Antibody mutations at the surface of a SnoaL-like protein

The site on this SnoaL-like domain-containing protein from Streptosporangiales posed a mixed chemical problem. Aromatic and aliphatic side chains, which favor nonpolar partners, lay among acidic and basic groups that are costly to bury without a hydrogen bond or an opposite charge. An antibody Fv had to accommodate both kinds at once.

Target sequence: MKEHMMSREVAKEPRDLSRLFFERVNAGDVGGVVELFEPDAVSRFPDGTLAVGHDQLRAAFEELVASGVEFSAVDDRPSLVNGDLAMTSRHLPIGDVPVEVARRQADGSWRWVLDWANVLTS

Starting antibody: VH: EVQLVESGGGLVKPGGSLRLSCAASGFTFSLNRMSWVRQTPEKRLEWVATITADGRDIYFPDSVQGRFTISRDNAKNSLYLQMNSLRAEDTAVYYCARVFLYGSILFIQSWGQGTTVTVSS VL: DIVMTQTPLSLSVTPGQPASISCKSSQSLVQSNGVTNLNWYLQKPGQSPQLLIYLVSKRLSGVPDRFSGSGSGTDFTLKISRVEAEDVGVYYCLQMTLESETFGGGTKVEIK

This is the structural model for those sequences.
């Protein structure tokens, strides 16, 4: 681990994405959180506001990290996988049900392309 | 560093009008839900208005509904409160408040220093 | 409208002793998805309010573990296990939904 001392784990399976997300949010690693998303990914907030692309996602995740909120580890529901696409979801202890679409990358890792942070709200 | 700076407070007669402003910096204003909250001389905190990040949805308590208007200008990082038909009970320190919203997690994250509104004959 | 009733109105506490503050709502705060956005704030003298507890019982990062929140439905409690001089101020509970925000009346905590 010489010149790559802080290289980040990639999501080898779709279910790794949420684990890495919450670990990196809790660690304050905004760059690492953003890397879990494709450059043009779209995330929908509960009030209908969209974050489109890495710049807007980074701004939102900077605020999430700065908020002082911490997340508990949660196991994903079984992913739905069709070729290079996967749908991921989990029931968070706080009651939220996020649903995402992930895509397989050229290196075999997974990244989120669509994110609906809680489908139980409009 | 997050800063919320309120202005526009002052002395006004009952039935009068006043417009408050809040200048925001240190965060992405256009991604943030915002509220106005007032603190009475008795130190009670009272919610006054909320506006969504894109400005499409606006909420008020019954006590100010129809008298107050909230707006924002995301290009200027500014939040506004128009107060009409003011009453003595509207006398308070008015805070600009940044509301954190992520999933179902909802709390007031940041407060300004406040601007004082006094409604008196 | 939801009414939030906070008791006591004031506390005078010997340093190192516990304190307990009650917040009661006129109706259940549990949303259909099981979430309760009941938060606790401290306003220290001359300052704006600061968040201590969110989601009934979650301490914000950096908040000392002597602060704890509990409760459900309509009844909520903030406890300070050992009050310190820096804990002086007015404590407020706050319930929130996407459409409303309601504060308790406040509890002044002083050191005697």
């Amino acid at each position: 681990m010489k010149e790559h001392m802080m290289s980040r784990e990639v999501a080898k399976e779709p279910r790794d994405l949420s684990r890495l997300f919450f670990e990196r949010v809790n660690a304050g690693d905004v760059g690492g959180v953003v890397e879990l998303f494709e450059p043009d990914a779209v995330s929908r907030f509960p009030d209908g506001t969209l974050a489109v692309g890495h710049d807007q996602l980074r701004a939102a995740f900077e605020e999430l990290v700065a908020s002082g909120v911490e997340f508990s580890a949660v196991d994903d529901r079984p992913s739905l996988v069709n070729g290079d696409l996967a749908m991921t979801s989990r029931h968070l202890p706080i009651g939220d049900v996020p649903v995402e679409v992930a895509r397989r990358q050229a290196d075999g890792s997974w990244r989120w392309v669509l994110d609906w942070a809680n489908v139980l709200t409009s | 560093e997050v800063q919320l700076v309120e202005s526009g407070g002052g002395l006004v007669k009952p039935g009068g009008s006043l417009r408050l402003s809040c200048a925001a910096s240190g965060f992405t204003f256009s991604l943030n839900r915002m509220s106005w909250v007032r603190q009475t001389p008795e130190k009670r905190l009272e919610w006054v208005a909320t506006i969504t990040a894109d400005g499409r949805d606006i909420y008020f308590p019954d006590s100010v509904q129809g008298r107050f208007t909230i707006s924002r200008d995301n290009a200027k990082n500014s939040l506004y409160l128009q107060m009409n038909s003011l009453r003595a009970e509207d006398t308070a320190v008015y805070y600009c408040a940044r509301v954190f919203l992520y999933g179902s997690i909802l709390f007031i994250q940041s407060w300004g220093q406040g601007t004082t509104v006094t409604v008196s004959s | 409208d939801i009414v939030m009733t906070q008791t006591p109105l004031s506390l005078s506490v010997t340093p190192g002793q516990p304190a307990s503050i009650s917040c009661k709502s006129s109706q259940s705060l549990v949303q259909s998805n099981g979430v309760t956005n009941l938060n606790w704030y401290l306003q220290k003298p001359g300052q704006s309010p600061q968040l201590l507890i969110y989601l009934v019982s979650k301490r914000l990062s950096g908040v000392p573990d002597r602060f704890s929140g509990s409760g459900s439905g309509t009844d909520f409690t903030l406890k300070i296990s050992r009050v310190e001089a820096e804990d002086v101020g007015v404590y407020y509970c706050l319930q929130m939904t996407l459409e409303s925000e309601t504060f308790g009346g406040g509890t002044k905590v002083e050191i005697k």

All structures and binding outcomes here came from computed predictions, not measurements. H: and L: mark the antibody's heavy and light chains, each numbered sequentially, and residues without a prefix belong to the target.

In the starting model, CDR-H3 lay against P46, L64, V69, F71 and I94, while H:R98 formed a salt bridge with E63. CDR-H1 met the helix carrying A59 and E63, and the light chain touched the loop around G68. This design served as the first lead.

Candidate 1. Together, H:R98K, H:I105F and L:L55Y left predicted affinity about level, and the lead was unchanged. Lysine preserved the salt bridge to E63. In CDR-H3, H:F105 added F71 to its contacts with V69 and I94, and in CDR-L2, L:Y55 gained a hydrogen bond to the I94 backbone. The extra contacts brought no net benefit.

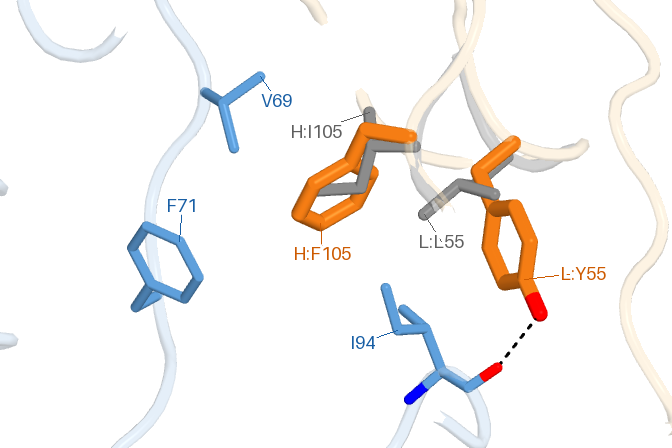
H:I105F and L:L55Y beside V69, F71 and I94, with old side chains gray, new ones orange and target residues blue. In every panel, a dashed line is a polar contact in that particular model; the discussion ignores those that don't recur across predictions.

Candidate 2. H:G103E, in CDR-H3, raised predicted affinity and became the current lead. Glycine had only grazed the target, whereas glutamate packed against L92 and I94. Its methylene groups probably filled unused space, enough to outweigh placing a negative charge near D96.

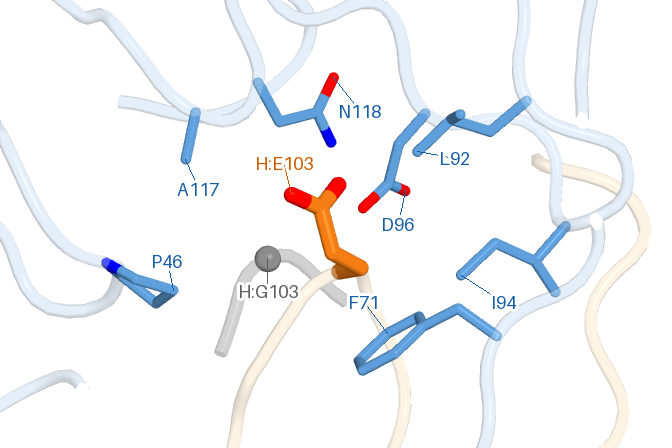
H:G103E with L92, I94, D96 and neighboring target residues.

Candidate 3. L:L98P was predicted to be tolerated, without displacing the lead. Neither leucine nor proline at this CDR-L3 position made lasting contact with the target, so there was probably little to gain or lose.

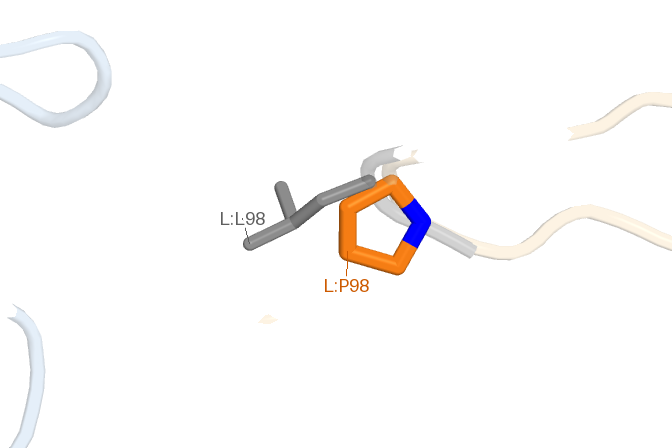
L:L98P, with no target residue near enough to be drawn.

Candidate 4. H:T28Y, L:N33V and L:L60I came out roughly even with the current lead in the prediction and were not kept. In CDR-H1, tyrosine traded threonine's side-chain hydrogen bond to E63 for packing on A59 and A60, retaining the backbone bond. L:V33 in CDR-L1 settled against P93 and I94, and L:I60 in CDR-L2 touched G68 as leucine had. H:I105 lost I94, so gains and losses may have canceled.

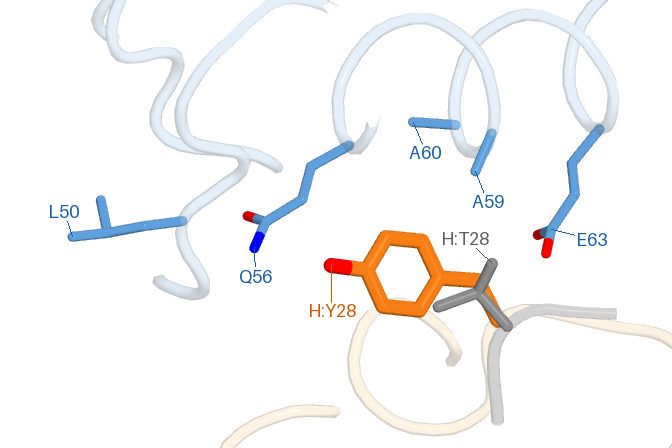
H:T28Y beside Q56, A59, A60 and E63.

Candidate 5. Predicted affinity rose with H:Y102F, L:N33V and L:L60I, and all three were carried forward. Without its hydroxyl, the CDR-H3 ring reached F21 as well as L64 and F71, a nonpolar setting that should suit phenylalanine. L:I60 added V69, while L:V33 only brushed the target. H:S30 and H:L31 also gained contacts with T49. The same light-chain pair had brought no gain in candidate 4, which pointed toward H:Y102F without isolating it.

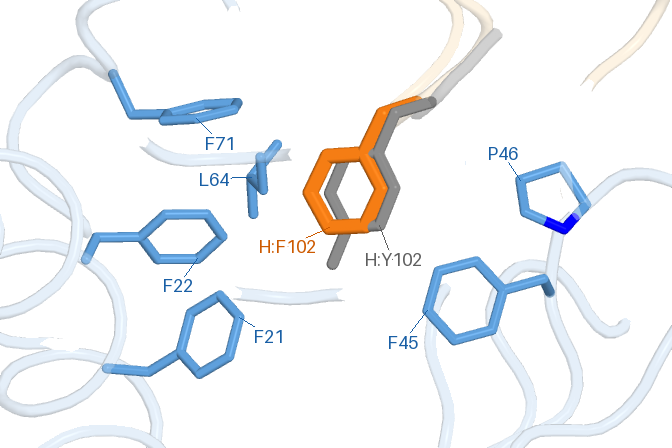
H:Y102F among F21, F22, L64 and F71.

Candidate 6. H:T28D, H:F102L and L:K58Y came out far behind in the prediction and were discarded. Leucine kept L64 but lost F21 and F71. H:D28 touched A59, but gave up the side-chain hydrogen bond to E63 and brought an acid to an already acidic helix. L:Y58, like the lysine before it, hardly met the target. Lost aromatic packing and charge repulsion were both plausible causes.

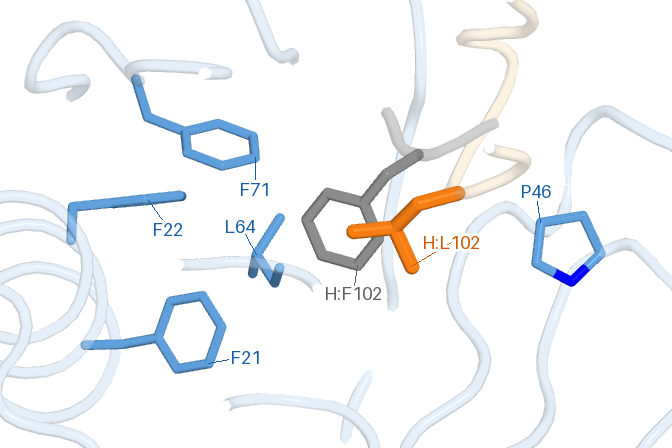
H:F102L with F21, L64 and F71.

Candidate 7. H:D54W alone was predicted to be damaging, so the lead stood. This CDR-H2 aspartate had skimmed D47, G48 and T49, whereas tryptophan packed on T49 and L50. The contacts did not explain the decline, but they showed that touching more surface need not help.

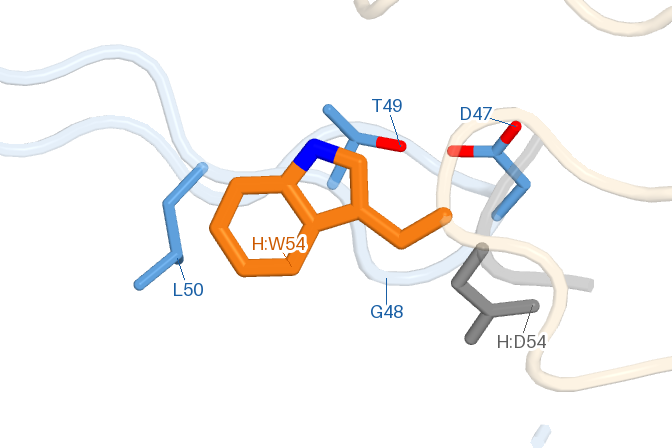
H:D54W beside D47, G48, T49 and L50.

Candidate 8. With H:R56E, predicted affinity held steady, and the mutation was not adopted. The CDR-H2 arginine had sat near the like-charged R44. Glutamate removed that pairing but found no stable partner, suggesting that the repulsion had cost little.

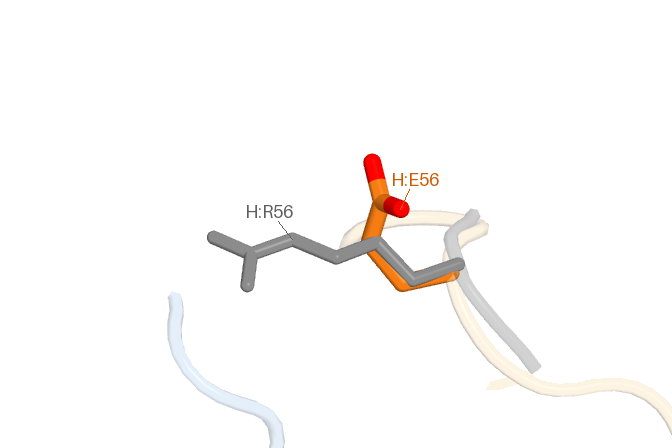
H:R56E, with no target residue within drawing range.

Candidate 9. Predicted affinity fell with H:A53D, H:R98Q and L:S32A, and none was retained. In CDR-H2, H:D53 kept alanine's backbone hydrogen bond to D47 and added a bond to T49, but placed its carboxylate near that of D47. Glutamine abolished the salt bridge from H:R98 to E63, and L:A32 made only glancing contact. Either electrostatic change could have been responsible.

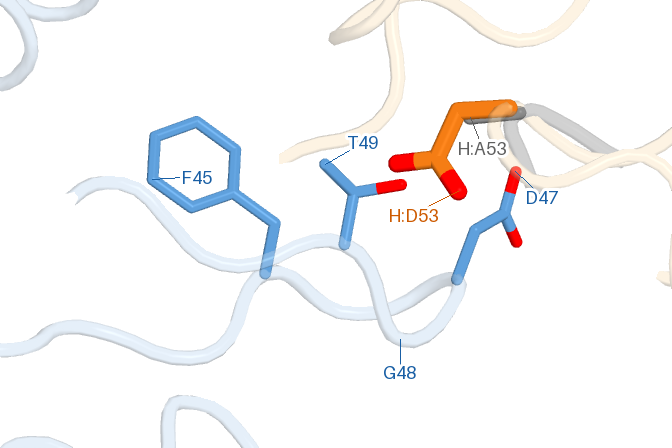
H:A53D next to D47 and T49.

Candidate 10. H:T28V, H:F102T and H:I105L finished behind the current lead in the prediction and were dropped. Threonine hydrogen-bonded to D96 but gave up the ring's packing on F21, L64 and F71. H:V28 touched A59 and lost the side-chain bond to E63, H:L105 packed on V69, and H:E103 left L92. As in candidate 6, removing the ring at H:102 accompanied a decline, though again alongside other mutations.

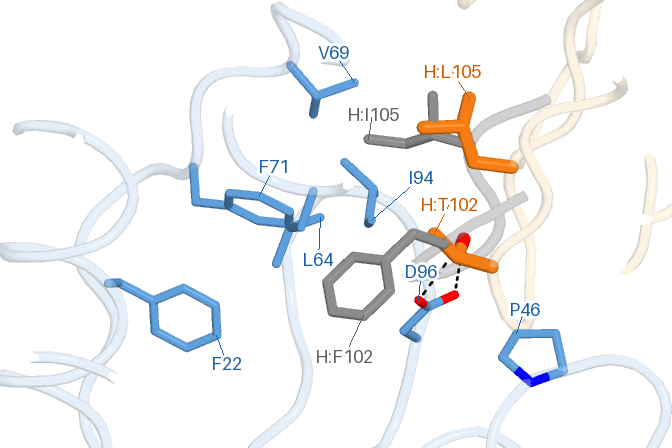
H:F102T and H:I105L with L64, V69, F71 and D96.

Candidate 11. L:S32N made no appreciable difference to predicted affinity, leaving the lead in place. Asparagine reached I94 from CDR-L1, where serine had made no steady contact. A polar amide probably had little to offer that aliphatic side chain.

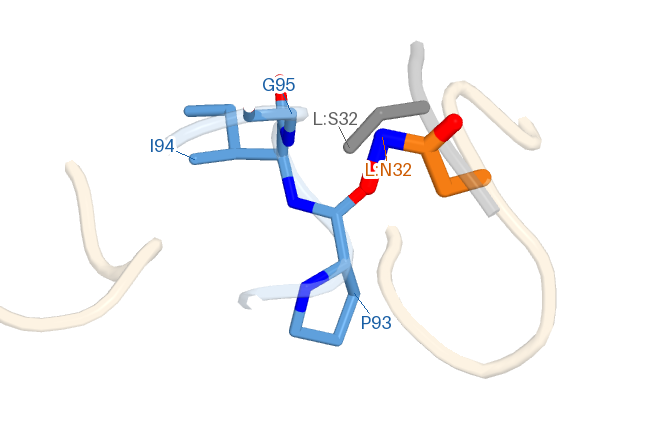
L:S32N near P93, I94 and G95, with the old binder laid onto the new pose.

Candidate 12. H:T28Y, H:S30W and H:N32F, all in CDR-H1, were predicted to be advantageous and formed the new lead. H:Y28 packed on A59 and E63, retained the backbone bond to E63 and hydrogen-bonded to E62. H:W30 exchanged serine's backbone bond to T49 for packing on A51 and Q56. H:F32 rested against E63, which asparagine had barely reached. The rings probably helped by covering the helix face, including the nonpolar stems of its polar residues, but their separate contributions were unresolved.

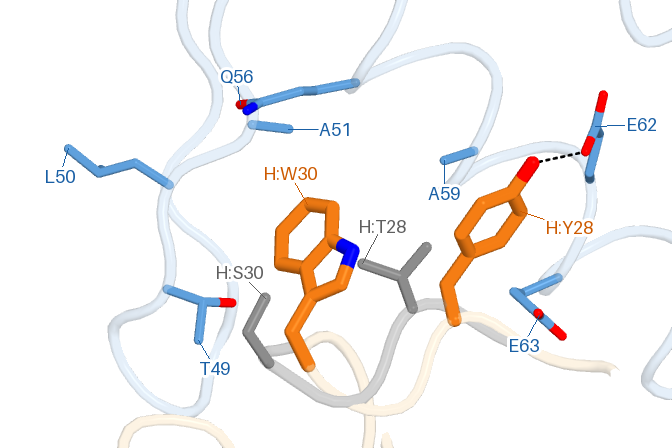
H:T28Y and H:S30W with A51, Q56, A59, E62 and E63.

Candidate 13. L:S61D, in CDR-L2, proved neutral in the prediction and was not taken up. Aspartate still packed on G68, but the backbone hydrogen bond to it disappeared, as did the contact of L:I60 with V69. This edge of the interface appeared forgiving.

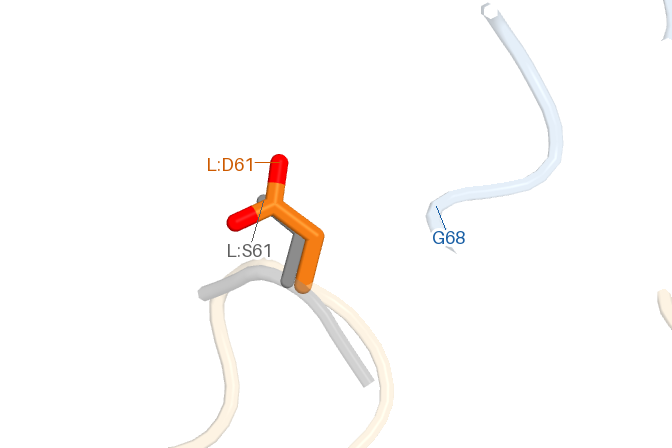
L:S61D beside G68.

Candidate 14. The combination of H:F27Y, H:L31F and H:D54I was predicted to be tolerated, and the lead stayed. H:Y27 remained marginal to E63. H:F31 kept F45 and A60 while exchanging A59 for E63 and L64, and H:I54 packed on G48 and T49. Once more, broader contact did not translate into a predicted gain.

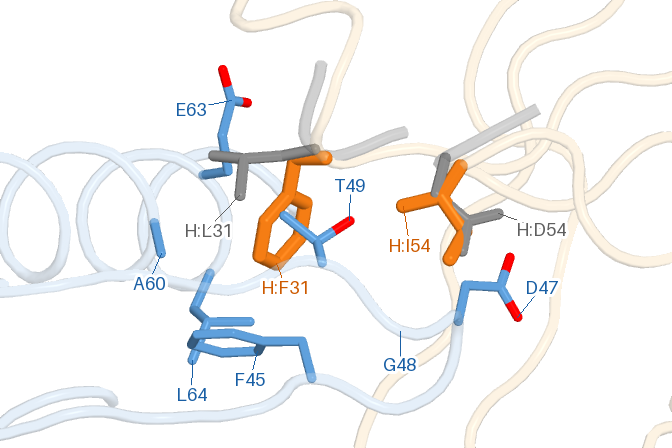
H:L31F and H:D54I with F45, G48, T49, A60, E63 and L64.

Candidate 15. H:F32R, H:T52Y and H:E103Y lowered predicted affinity and were set aside. H:R32 replaced ring packing with a salt bridge to E63, and H:Y52 touched D47 as threonine had. H:Y103 spread across a broad patch including F22, F71, L92 and I94, but forfeited the salt bridge to R90 that glutamate made in the current lead. H:R33 also lost its salt bridge to D47. Those two lost ion pairs may have outweighed the new contacts.

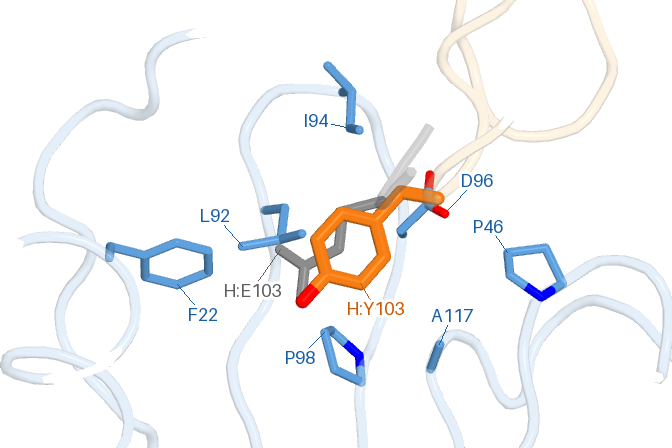
H:E103Y among F22, L92, I94, D96, P98 and A117.

The best design overall was candidate 12, carrying H:T28Y, H:S30W, H:N32F, H:Y102F, H:G103E, L:N33V and L:L60I. It came out far ahead of the starting antibody in the prediction, with a confidently modelled interface.

Final antibody: VH: EVQLVESGGGLVKPGGSLRLSCAASGFYFWLFRMSWVRQTPEKRLEWVATITADGRDIYFPDSVQGRFTISRDNAKNSLYLQMNSLRAEDTAVYYCARVFLFESILFIQSWGQGTTVTVSS VL: DIVMTQTPLSLSVTPGQPASISCKSSQSLVQSVGVTNLNWYLQKPGQSPQLLIYLVSKRISGVPDRFSGSGSGTDFTLKISRVEAEDVGVYYCLQMTLESETFGGGTKVEIK

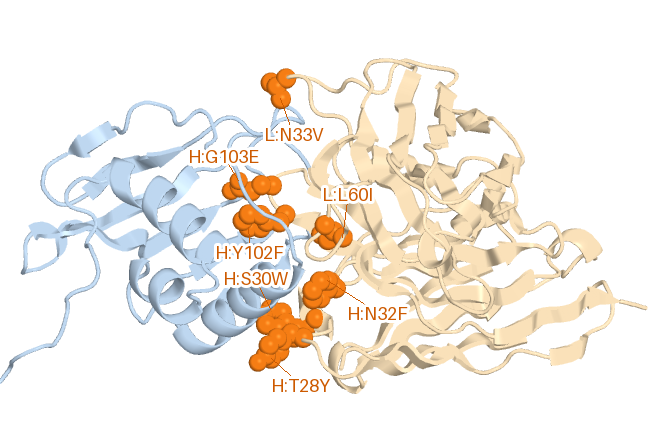
The final complex, with the target pale blue, the antibody pale orange and the side chains that differ from the start as orange spheres.

The predictions favored a nonpolar CDR-H3 core, with phenylalanine at H:102 against F21, F22, L64 and F71, flanked by H:F100, H:L101 and H:F107 over P46 and V69. At H:103 they favored glutamate, able both to pack on L92 and to pair with R90; this was the only gain traced to a single mutation. In CDR-H1 they favored aromatics at H:28, H:30 and H:32 as a group. The best design also kept basic residues at H:98 and H:33 for E63 and D47, and light-chain contacts along G68 to E70.

The predictions argued against tryptophan at H:54 and, from combined mutations only, against smaller nonaromatic residues at H:102, acids at H:28 or H:53, and the loss of existing salt bridges. Added contact alone was a poor guide to predicted affinity.